# Mutating a nanobody against the Chitinophaga Rho-binding antiterminator

The target is the Rho-binding antiterminator from Chitinophaga, or possibly one domain of it.

Target sequence: MNNSKITYTPIDCNYYDRLEAWATGQILCHIIFKSTPLQGDLSTYDGYIKNLFTINGEEFMELDNGRHLRLDQLVSVNGIALVQNQCKI

Starting nanobody, numbered sequentially along the chain: ELQLVESGGGLVQAGGSLTVSCAASGFIGRNARTGWSRQAPGKERELVAGISFFGRIDYADTVKGRFTISRDNAKNTLYLQMNSLKPEDTAMYYCARDHIDFRYFTDWIYWGQGTQVTVSG

In silico complex, binder last:
């Protein structure tokens, strides 16, 4: 059965590490994100990242208000724009 | 102080498998990525695999699909399962970690003594 859901591509690992540092450092974040992955209207949230987790190969953040965002919904966090697929390891 | 001890290296034929492990003692720190690097004689050290604090795993393109990194936080031990080994995988394998300060890698720091992996054929 064809799934119309947008396929997730992991974000840049250095950007992921930024999210980890903001979450574990309890840093207030200004988050700009799209209402659906890769498209949709822009929304903002001011608050804290509680957790980062992966389900079925897709990466998510949990916000302090209980919401989950797939990481490719992000536009920017604290003025730093999302970067895709630049992980140099 | 942090000490890293690699083990499990050896001689293996091409196409074979080997698991290396890294036992850490001392404080690893929060927000630290850990991983494996390798260095062949006369060549630059290269990163092979890494695992982040929240568990994101990244591999070098040259080993994707063949190598698997994992860790056991209760034992403070990091593993690298290497399958479908090739002669070009021959190298000294080091476990390492980096220090992350608000999103910036500076360098991989804290290297063990290494464990030799030699792939013949």
């Amino acid at each position: 059965m064809n799934n119309s859901k947008i396929t997730y591509t992991p974000i840049d690992c250095n950007y992921y590490d930024r999210l980890e540092a903001w979450a574990t450092g309890q840093i207030l974040c200004h988050i700009i994100f799209k209402s659906t992955p890769l498209q949709g209207d822009l929304s903002t949230y001011d608050g804290y990242i509680k957790n980062l987790f992966t389900i079925n190969g897709e990466e998510f953040m949990e916000l302090d208000n209980g919401r989950h965002l797939r990481l490719d919904q992000l536009v920017s966090v604290n003025g730093i724009a999302l970067v895709q697929n630049q992980c140099k390891i | 102080e942090l000490q890293l001890v690699e083990s499990g290296g050896g001689l293996v034929q091409a196409g074979g498998s080997l698991t290396v492990s890294c036992a850490a003692s001392g404080f690893i720190g929060r927000n630290a990525r850990t991983g494996w690097s390798r260095q062949a004689p006369g060549k630059e050290r290269e990163l092979v695999a890494g695992i982040s604090f929240f568990g994101r795993i990244d591999y070098a393109d040259t080993v994707k699909g063949r190598f698997t990194i994992s860790r056991d936080n209760a034992k403070n031990t990091l593993y690298l399962q290497m399958n479908s080994l090739k002669p070009e995988d021959t190298a000294m394998y080091y476990c390492a970690r980096d220090h992350i300060d608000f999103r910036y890698f500076t360098d991989w720091i804290y290297w063990g003594q290494g464990t030799q992996v030699t792939v013949s054929g």

All structures and binding effects here are model predictions, and experiments might show something different.

## Arg33 to Gly

With Arg33 to Gly in CDR1, the nanobody is predicted to grip the target worse than its parent, the starting design. Neither molecule can be placed reliably on the target, so no particular contact explains the decline. Arg33 stays.

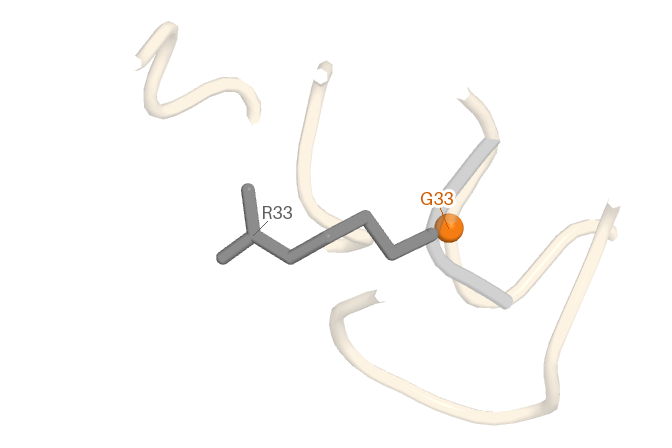
Arg33 to Gly, with the old side chain gray and the new residue orange; target residues are blue in the close-ups, but none is near enough to draw here. In every panel, a dashed line is a polar contact in that particular model; the description keeps to bonds found in a majority of the models.

## Ser52 to Ile

Ser52 to Ile in CDR2 weakens predicted affinity. A small hydroxyl side chain gives way to a branched hydrocarbon, but without a trustworthy binding position for either design, we cannot tell whether size or polarity matters. The parent keeps serine.

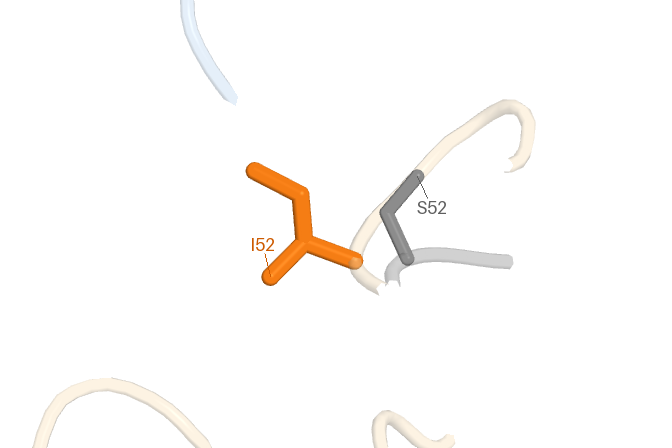
Ser52 to Ile, with the parent laid onto the mutant's pose and no target residue within drawing range.

## Arg33 to Asn

The expected effect of Arg33 to Asn is weaker binding, and the mutation is dropped. The placement is again uncertain. Since both glycine and the polar asparagine fall short, arginine's charge or reach may be useful here.

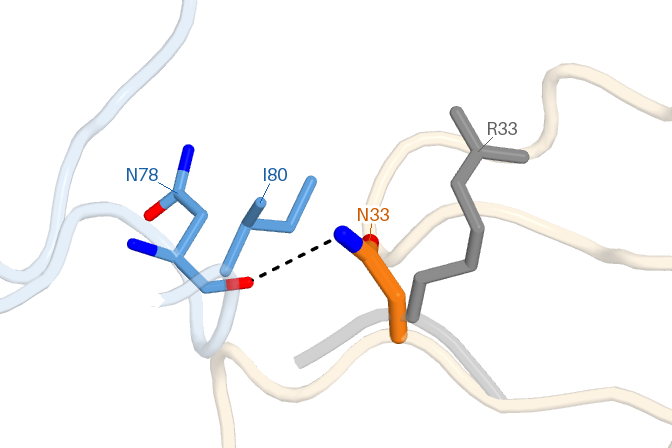
Arg33 to Asn in the mutant's pose, beside target Asn78 and Ile80.

## Arg103 to Gly

With Arg103 to Gly in CDR3, the modelled grip is about the same. There are no dependable contacts to inspect, but this arginine appears more dispensable than Arg33. The starting design remains the parent.

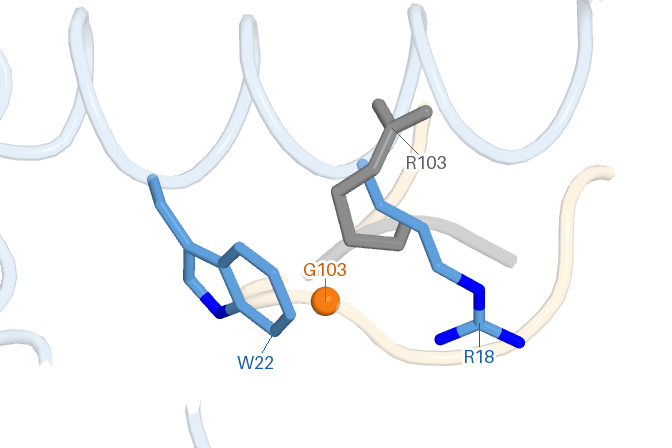
Arg103 to Gly in the mutant's pose, with target Arg18 and Trp22.

## Arg56 to Tyr

Arg56 to Tyr in CDR2 lowers computed affinity. A flexible, positively charged side chain becomes a neutral aromatic one. Neither design settles convincingly on the target, so the structures offer no explanation, and Arg56 is retained.

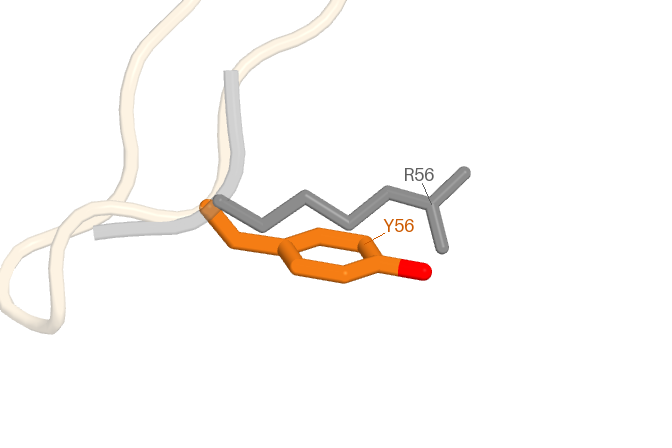
Arg56 to Tyr in the mutant's pose, with no target residue close enough to show.

## Asp98 to Lys

The predicted effect of Asp98 to Lys in CDR3 is much stronger binding. The nanobody now takes a well-defined position, in which Lys98 hydrogen bonds to target Asn14. Target Asp17 lies nearby, so a reasonable inference is that reversing the charge replaces repulsion with attraction, while the longer side chain brings a hydrogen-bond donor within reach. This mutant becomes the parent.

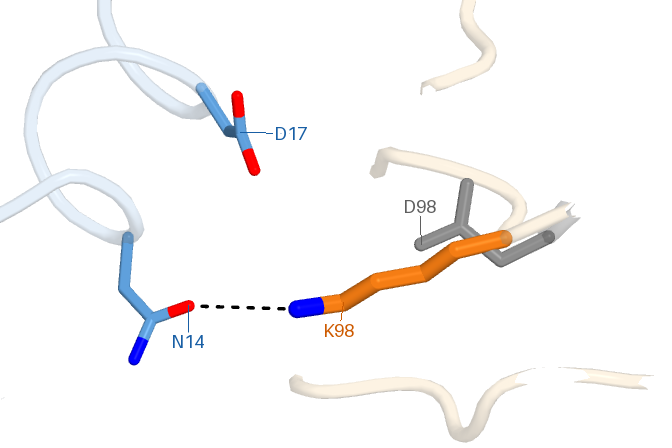
Asp98 to Lys, with target Asn14 and Asp17.

## Arg30 to Gln and Ser52 to Lys

With Arg30 to Gln and Ser52 to Lys, the nanobody is predicted to hold the target far less well. In the parent, Arg30 in CDR1 only grazes target Thr24, whereas Ser52 hydrogen bonds to target Glu20. The mutant has no reliable placement.

Lysine might seem a natural partner for glutamate, but where a short serine already reaches, a much longer side chain may not fit. That makes position 52 the likelier cause, although the two mutations are not tested separately. Neither is kept.

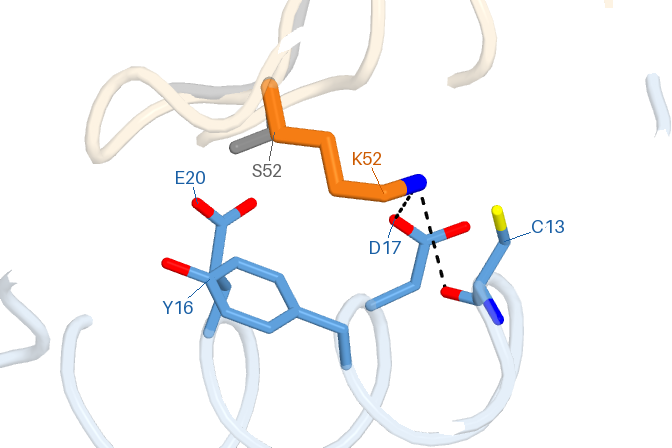
Ser52 to Lys, with target Cys13, Tyr16, Asp17 and Glu20.

## Arg103 to Glu

Arg103 to Glu leaves predicted affinity about where it was. Both side chains merely brush target Arg18, which may be why even a charge reversal matters so little. Elsewhere, the nanobody's Lys98 gains a salt bridge with target Asp17 and its Ile100 settles against target Ala21, while its Asn31 loses a hydrogen bond to target Thr24. These changes bring no clear benefit, and the parent keeps Arg103.

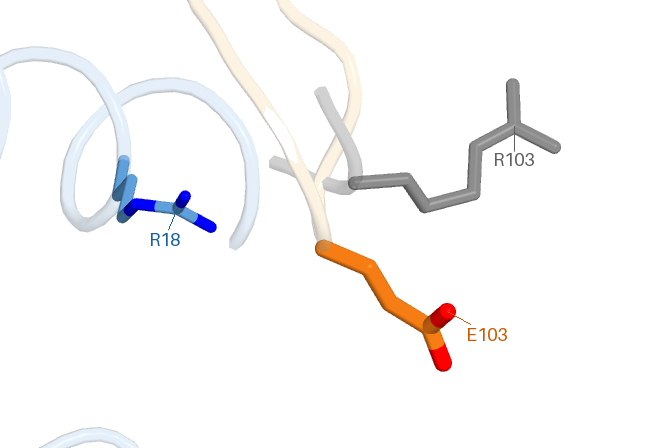
Arg103 to Glu, beside target Arg18.

## Ser52 to Arg and Asp58 to Tyr

The expected effect of Ser52 to Arg together with Asp58 to Tyr, both in CDR2, is much weaker binding. The parent's Ser52 hydrogen bonds to target Glu20, and its Asp58 rests against target Cys87 and Ile89. With both side chains enlarged, the nanobody no longer docks in a dependable way.

Either mutation could be responsible. Still, isoleucine, lysine and arginine at position 52 have each appeared in a poorer mutant, which suggests that there is little room there. The parent is unchanged.

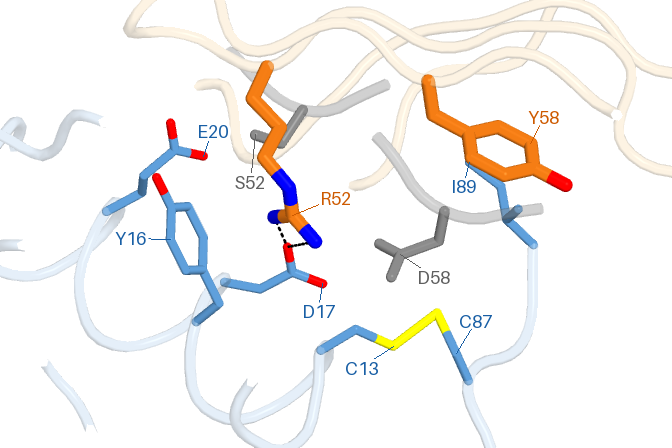
Ser52 to Arg and Asp58 to Tyr, with target Cys13, Tyr16, Asp17, Glu20, Cys87 and Ile89.

## Arg56 to Val and Arg103 to Val

With Arg56 to Val and Arg103 to Val, the modelled grip is far worse, and the binding position becomes uncertain. The parent's Arg56 forms a salt bridge with target Glu59, hydrogen bonds to the backbone of target Ile11, and lies against target Cys13, Tyr16 and Glu59. Valine is short and uncharged, and its side chain cannot donate a hydrogen bond.

Arg103, by contrast, only skims target Arg18 and has tolerated both glycine and glutamate. The damage therefore probably comes from position 56. Both arginines stay.

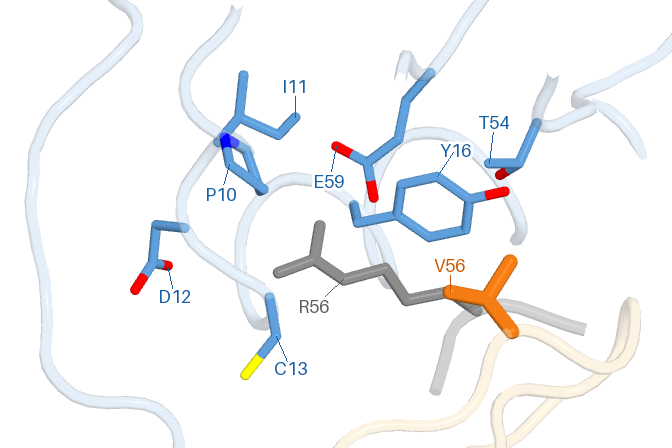
Arg56 to Val, with target residues including Ile11, Cys13, Tyr16 and Glu59.

## Gly55 to Thr and Arg56 to Asn

Gly55 to Thr with Arg56 to Asn sharply reduces predicted affinity, and the nanobody shifts on the target. Position 55 in CDR2 makes only glancing contact with target Glu20 before and after. Asn56 still lies against target Tyr16 and hydrogen bonds to target Thr54 and Glu59, but it lacks the salt bridge and the contacts with target Ile11 and Cys13.

In the shifted complex, the nanobody's Ala96 meets target Ile89 and its Lys98 forms a salt bridge with target Asp17. Meanwhile its Phe54, Asp58 and Phe102 lose contacts with target Asn51, Ile89 and Arg18, respectively. Neutral hydrogen bonds seem a poor substitute for arginine's charge and reach, though replacing the flexible glycine could also strain the loop. Both mutations are discarded.

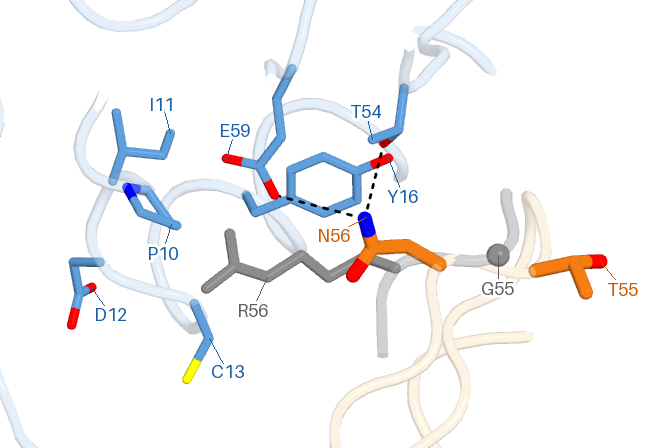
Arg56 to Asn and Gly55 to Thr, with target residues including Ile11, Tyr16, Thr54 and Glu59.

## Thr34 to Asp and Phe102 to Ile

The computed effect of Thr34 to Asp together with Phe102 to Ile is stronger binding. Position 34 in CDR1 has no consistent contact with the target in either form. In CDR3, Ile102 covers the same hydrophobic patch as phenylalanine did, made of target Ala21, Trp22 and Ile27, although a backbone hydrogen bond to target Arg18 disappears.

Elsewhere on the nanobody, Asn31 gains contact with target Ala21, framework Leu47 reaches target Cys87, and Lys98 forms a salt bridge with target Asp17. Phe54 parts from target Ala23, and Asp58 from target Ile89. The smaller isoleucine may let the loops seat better, but an indirect effect of Asp34 is also possible. The pair is carried forward in the new parent.

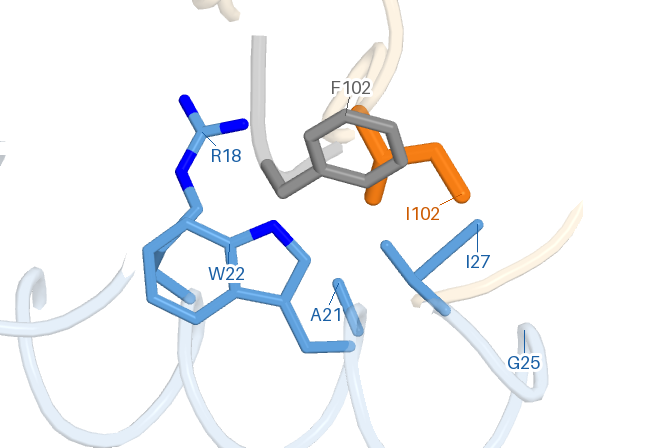
Phe102 to Ile, with target Arg18, Ala21, Trp22, Gly25 and Ile27.

## Arg33 to Asp

With Arg33 to Asp, the nanobody is expected to grip far more weakly. The parent's Arg33 lies against target Cys13 and Asp17 and forms a salt bridge with the latter, whereas the mutant cannot be positioned with any certainty. Aspartate would put one negative charge near another. Glycine and asparagine also fared worse here in the starting design, so losing the long, positive side chain probably matters even without that repulsion. Arg33 stays.

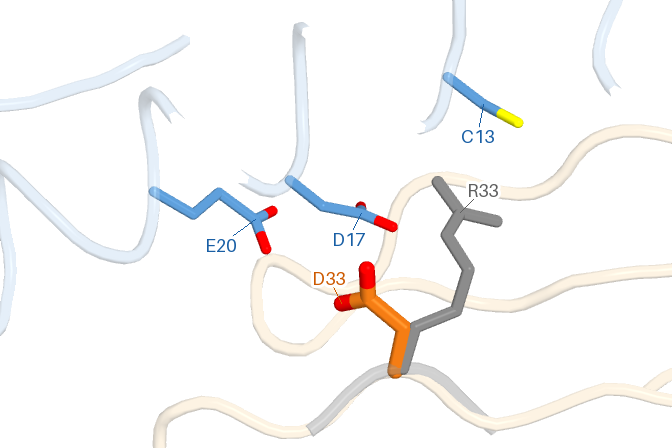
Arg33 to Asp laid onto the parent's pose, with target Cys13, Asp17 and Glu20.

## Phe53 to Tyr

Phe53 to Tyr in CDR2 leaves modelled affinity essentially unchanged. Both residues make a backbone hydrogen bond to target Glu20 and rest against target Thr24. A backbone bond need not depend on the side chain, and the added hydroxyl finds no new partner on the target. The parent keeps phenylalanine.

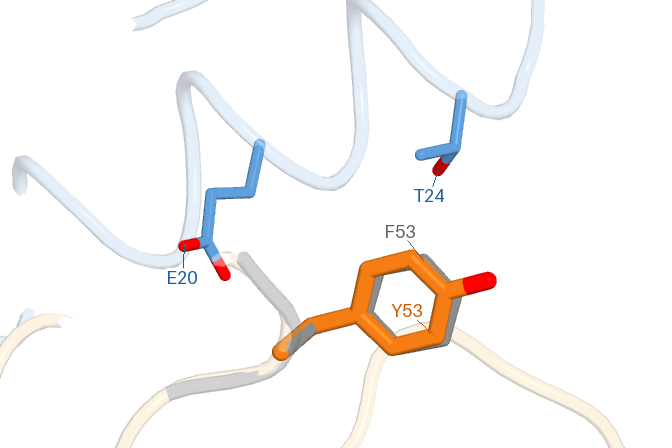
Phe53 to Tyr, with target Glu20 and Thr24.

## Phe54 to Val and Asp58 to Arg

The predicted effect of Phe54 to Val with Asp58 to Arg is much weaker binding. In CDR2, Phe54 spreads across target Glu20, Thr24, Asn51 and Leu52 and makes a backbone hydrogen bond to Glu20. Valine keeps only the packing against Glu20. Position 58 trades contact with target Cys87 for target Cys13.

The nanobody's Arg33 gains hydrogen bonds to target Asn14 and the backbone of target Ile89. However, Asn31 and Phe53 lose their hydrogen bonds to target Thr24 and Glu20, and Leu47 leaves target Cys87. The large ring may help hold CDR2 against the target helix, though Arg58 could share the blame. Neither mutation is kept.

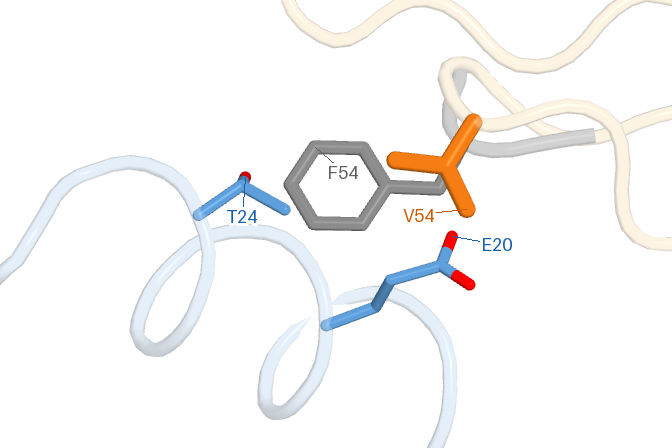
Phe54 to Val in the mutant's pose, with target Glu20 and Thr24.

## Asp101 to Asn

With Asp101 to Asn in CDR3, the computed grip is far worse. Asp101 has a backbone hydrogen bond with target Arg18, while Asn101 makes no lasting contact. The nanobody's Asn31 also loses its packing against target Ala21, and its Arg56 against target Cys13.

These losses only partly explain so large a drop. The two side chains are nearly the same shape, so the negative charge may help organize the loop or draw it toward target Arg18. Asp101 is retained.

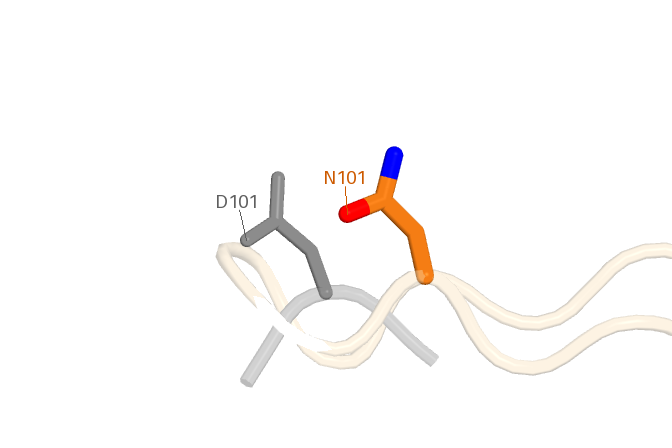
Asp101 to Asn, with no target residue near enough to draw.

## Phe54 to Lys and Arg56 to Ile

Phe54 to Lys with Arg56 to Ile greatly weakens predicted affinity and leaves no credible docking position. The pair removes both the aromatic ring that covers target Glu20, Thr24, Asn51 and Leu52 and the arginine that bonds to target Ile11 and Glu59. Their effects cannot be separated, but the result agrees with the other losses at both positions. The parent stands.

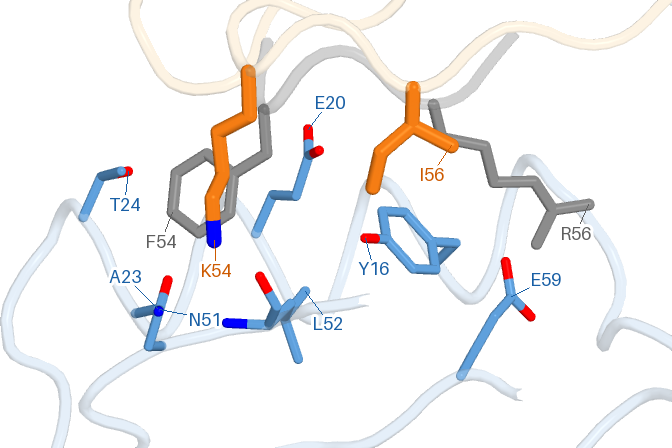
Phe54 to Lys and Arg56 to Ile laid onto the parent's pose, with target residues including Tyr16, Glu20, Thr24, Leu52 and Glu59.

## Lys98 to Ser

The expected effect of Lys98 to Ser is much weaker binding. The parent's lysine hydrogen bonds to target Asn14 and forms a salt bridge with target Asp17. With serine, the placement becomes unreliable, as it was with aspartate. Simply avoiding a negative charge here therefore seems insufficient, and lysine's length or positive charge probably contributes in its own right. Lys98 stays.

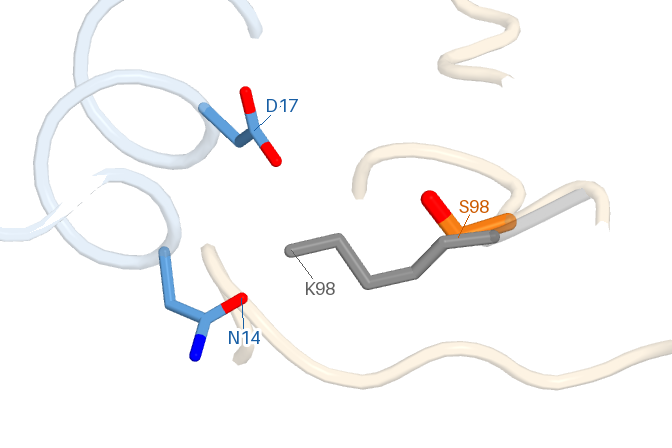
Lys98 to Ser laid onto the parent's pose, with target Asn14 and Asp17.

## Trp108 to His

With Trp108 to His in CDR3, the nanobody is predicted to grip the target better. Neither residue touches the target consistently, so direct contacts do not explain the gain. Elsewhere on the nanobody, Asn31 now lies against target Thr24, and both Arg33 and Lys98 meet target Ile89. Asp58 loses contact with target Cys87, and Ile100 with target Arg18. The smaller ring may allow the loops to settle differently. This mutant becomes the parent.

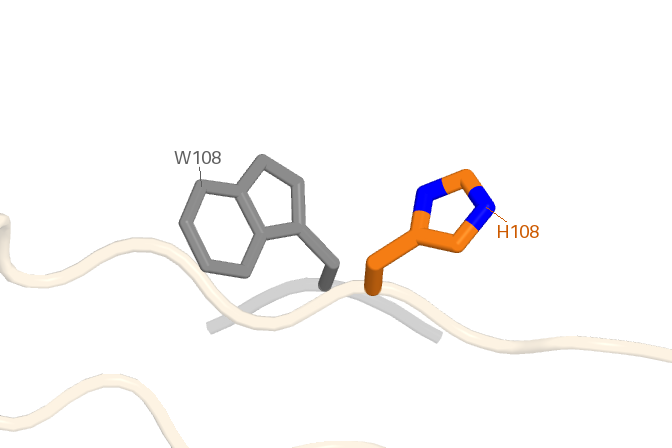
Trp108 to His, with no target residue within drawing range.

## What this target wants from a binder

The best design carries Thr34 to Asp, Asp98 to Lys, Phe102 to Ile and Trp108 to His. It is predicted to bind far better than the starting nanobody, with a confidently modelled interface.

Final nanobody: ELQLVESGGGLVQAGGSLTVSCAASGFIGRNARDGWSRQAPGKERELVAGISFFGRIDYADTVKGRFTISRDNAKNTLYLQMNSLKPEDTAMYYCARKHIDIRYFTDHIYWGQGTQVTVSG

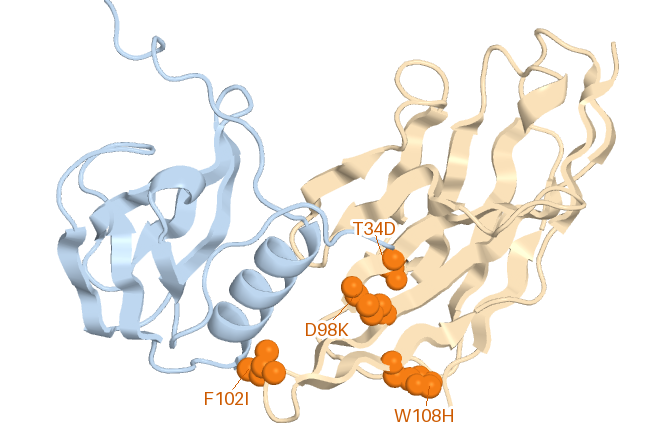
The whole final complex, with the target pale blue, the nanobody pale orange and the side chains that differ from the start as orange spheres.

The predictions favor long, positively charged side chains at three nanobody positions facing an acidic surface. Arg33 pairs with target Asp17, Arg56 pairs with target Glu59 and reaches the backbone of target Ile11, and Lys98 hydrogen bonds to target Asn14. Where the charge sits matters: peripheral position 103 tolerates positive, neutral or negative residues, while position 101 strongly favors aspartate over asparagine.

Around target Glu20, the models favor a small hydrogen-bonding serine at nanobody position 52, followed by aromatic residues at 53 and 54 whose backbones bond to the same glutamate. Hydrophobic contacts complete the site, with Ile102 against target Ala21 and Ile27, and the nanobody's Leu47, Ala96 and Ile109 around target Ile89. Histidine is preferred to tryptophan at 108, apparently through an indirect effect.

The predictions argue against acidic or short side chains at nanobody positions 33 and 98, bulk at 52, and replacing Arg56. They also disfavor losing the ring at 54, although that evidence comes only from double mutants.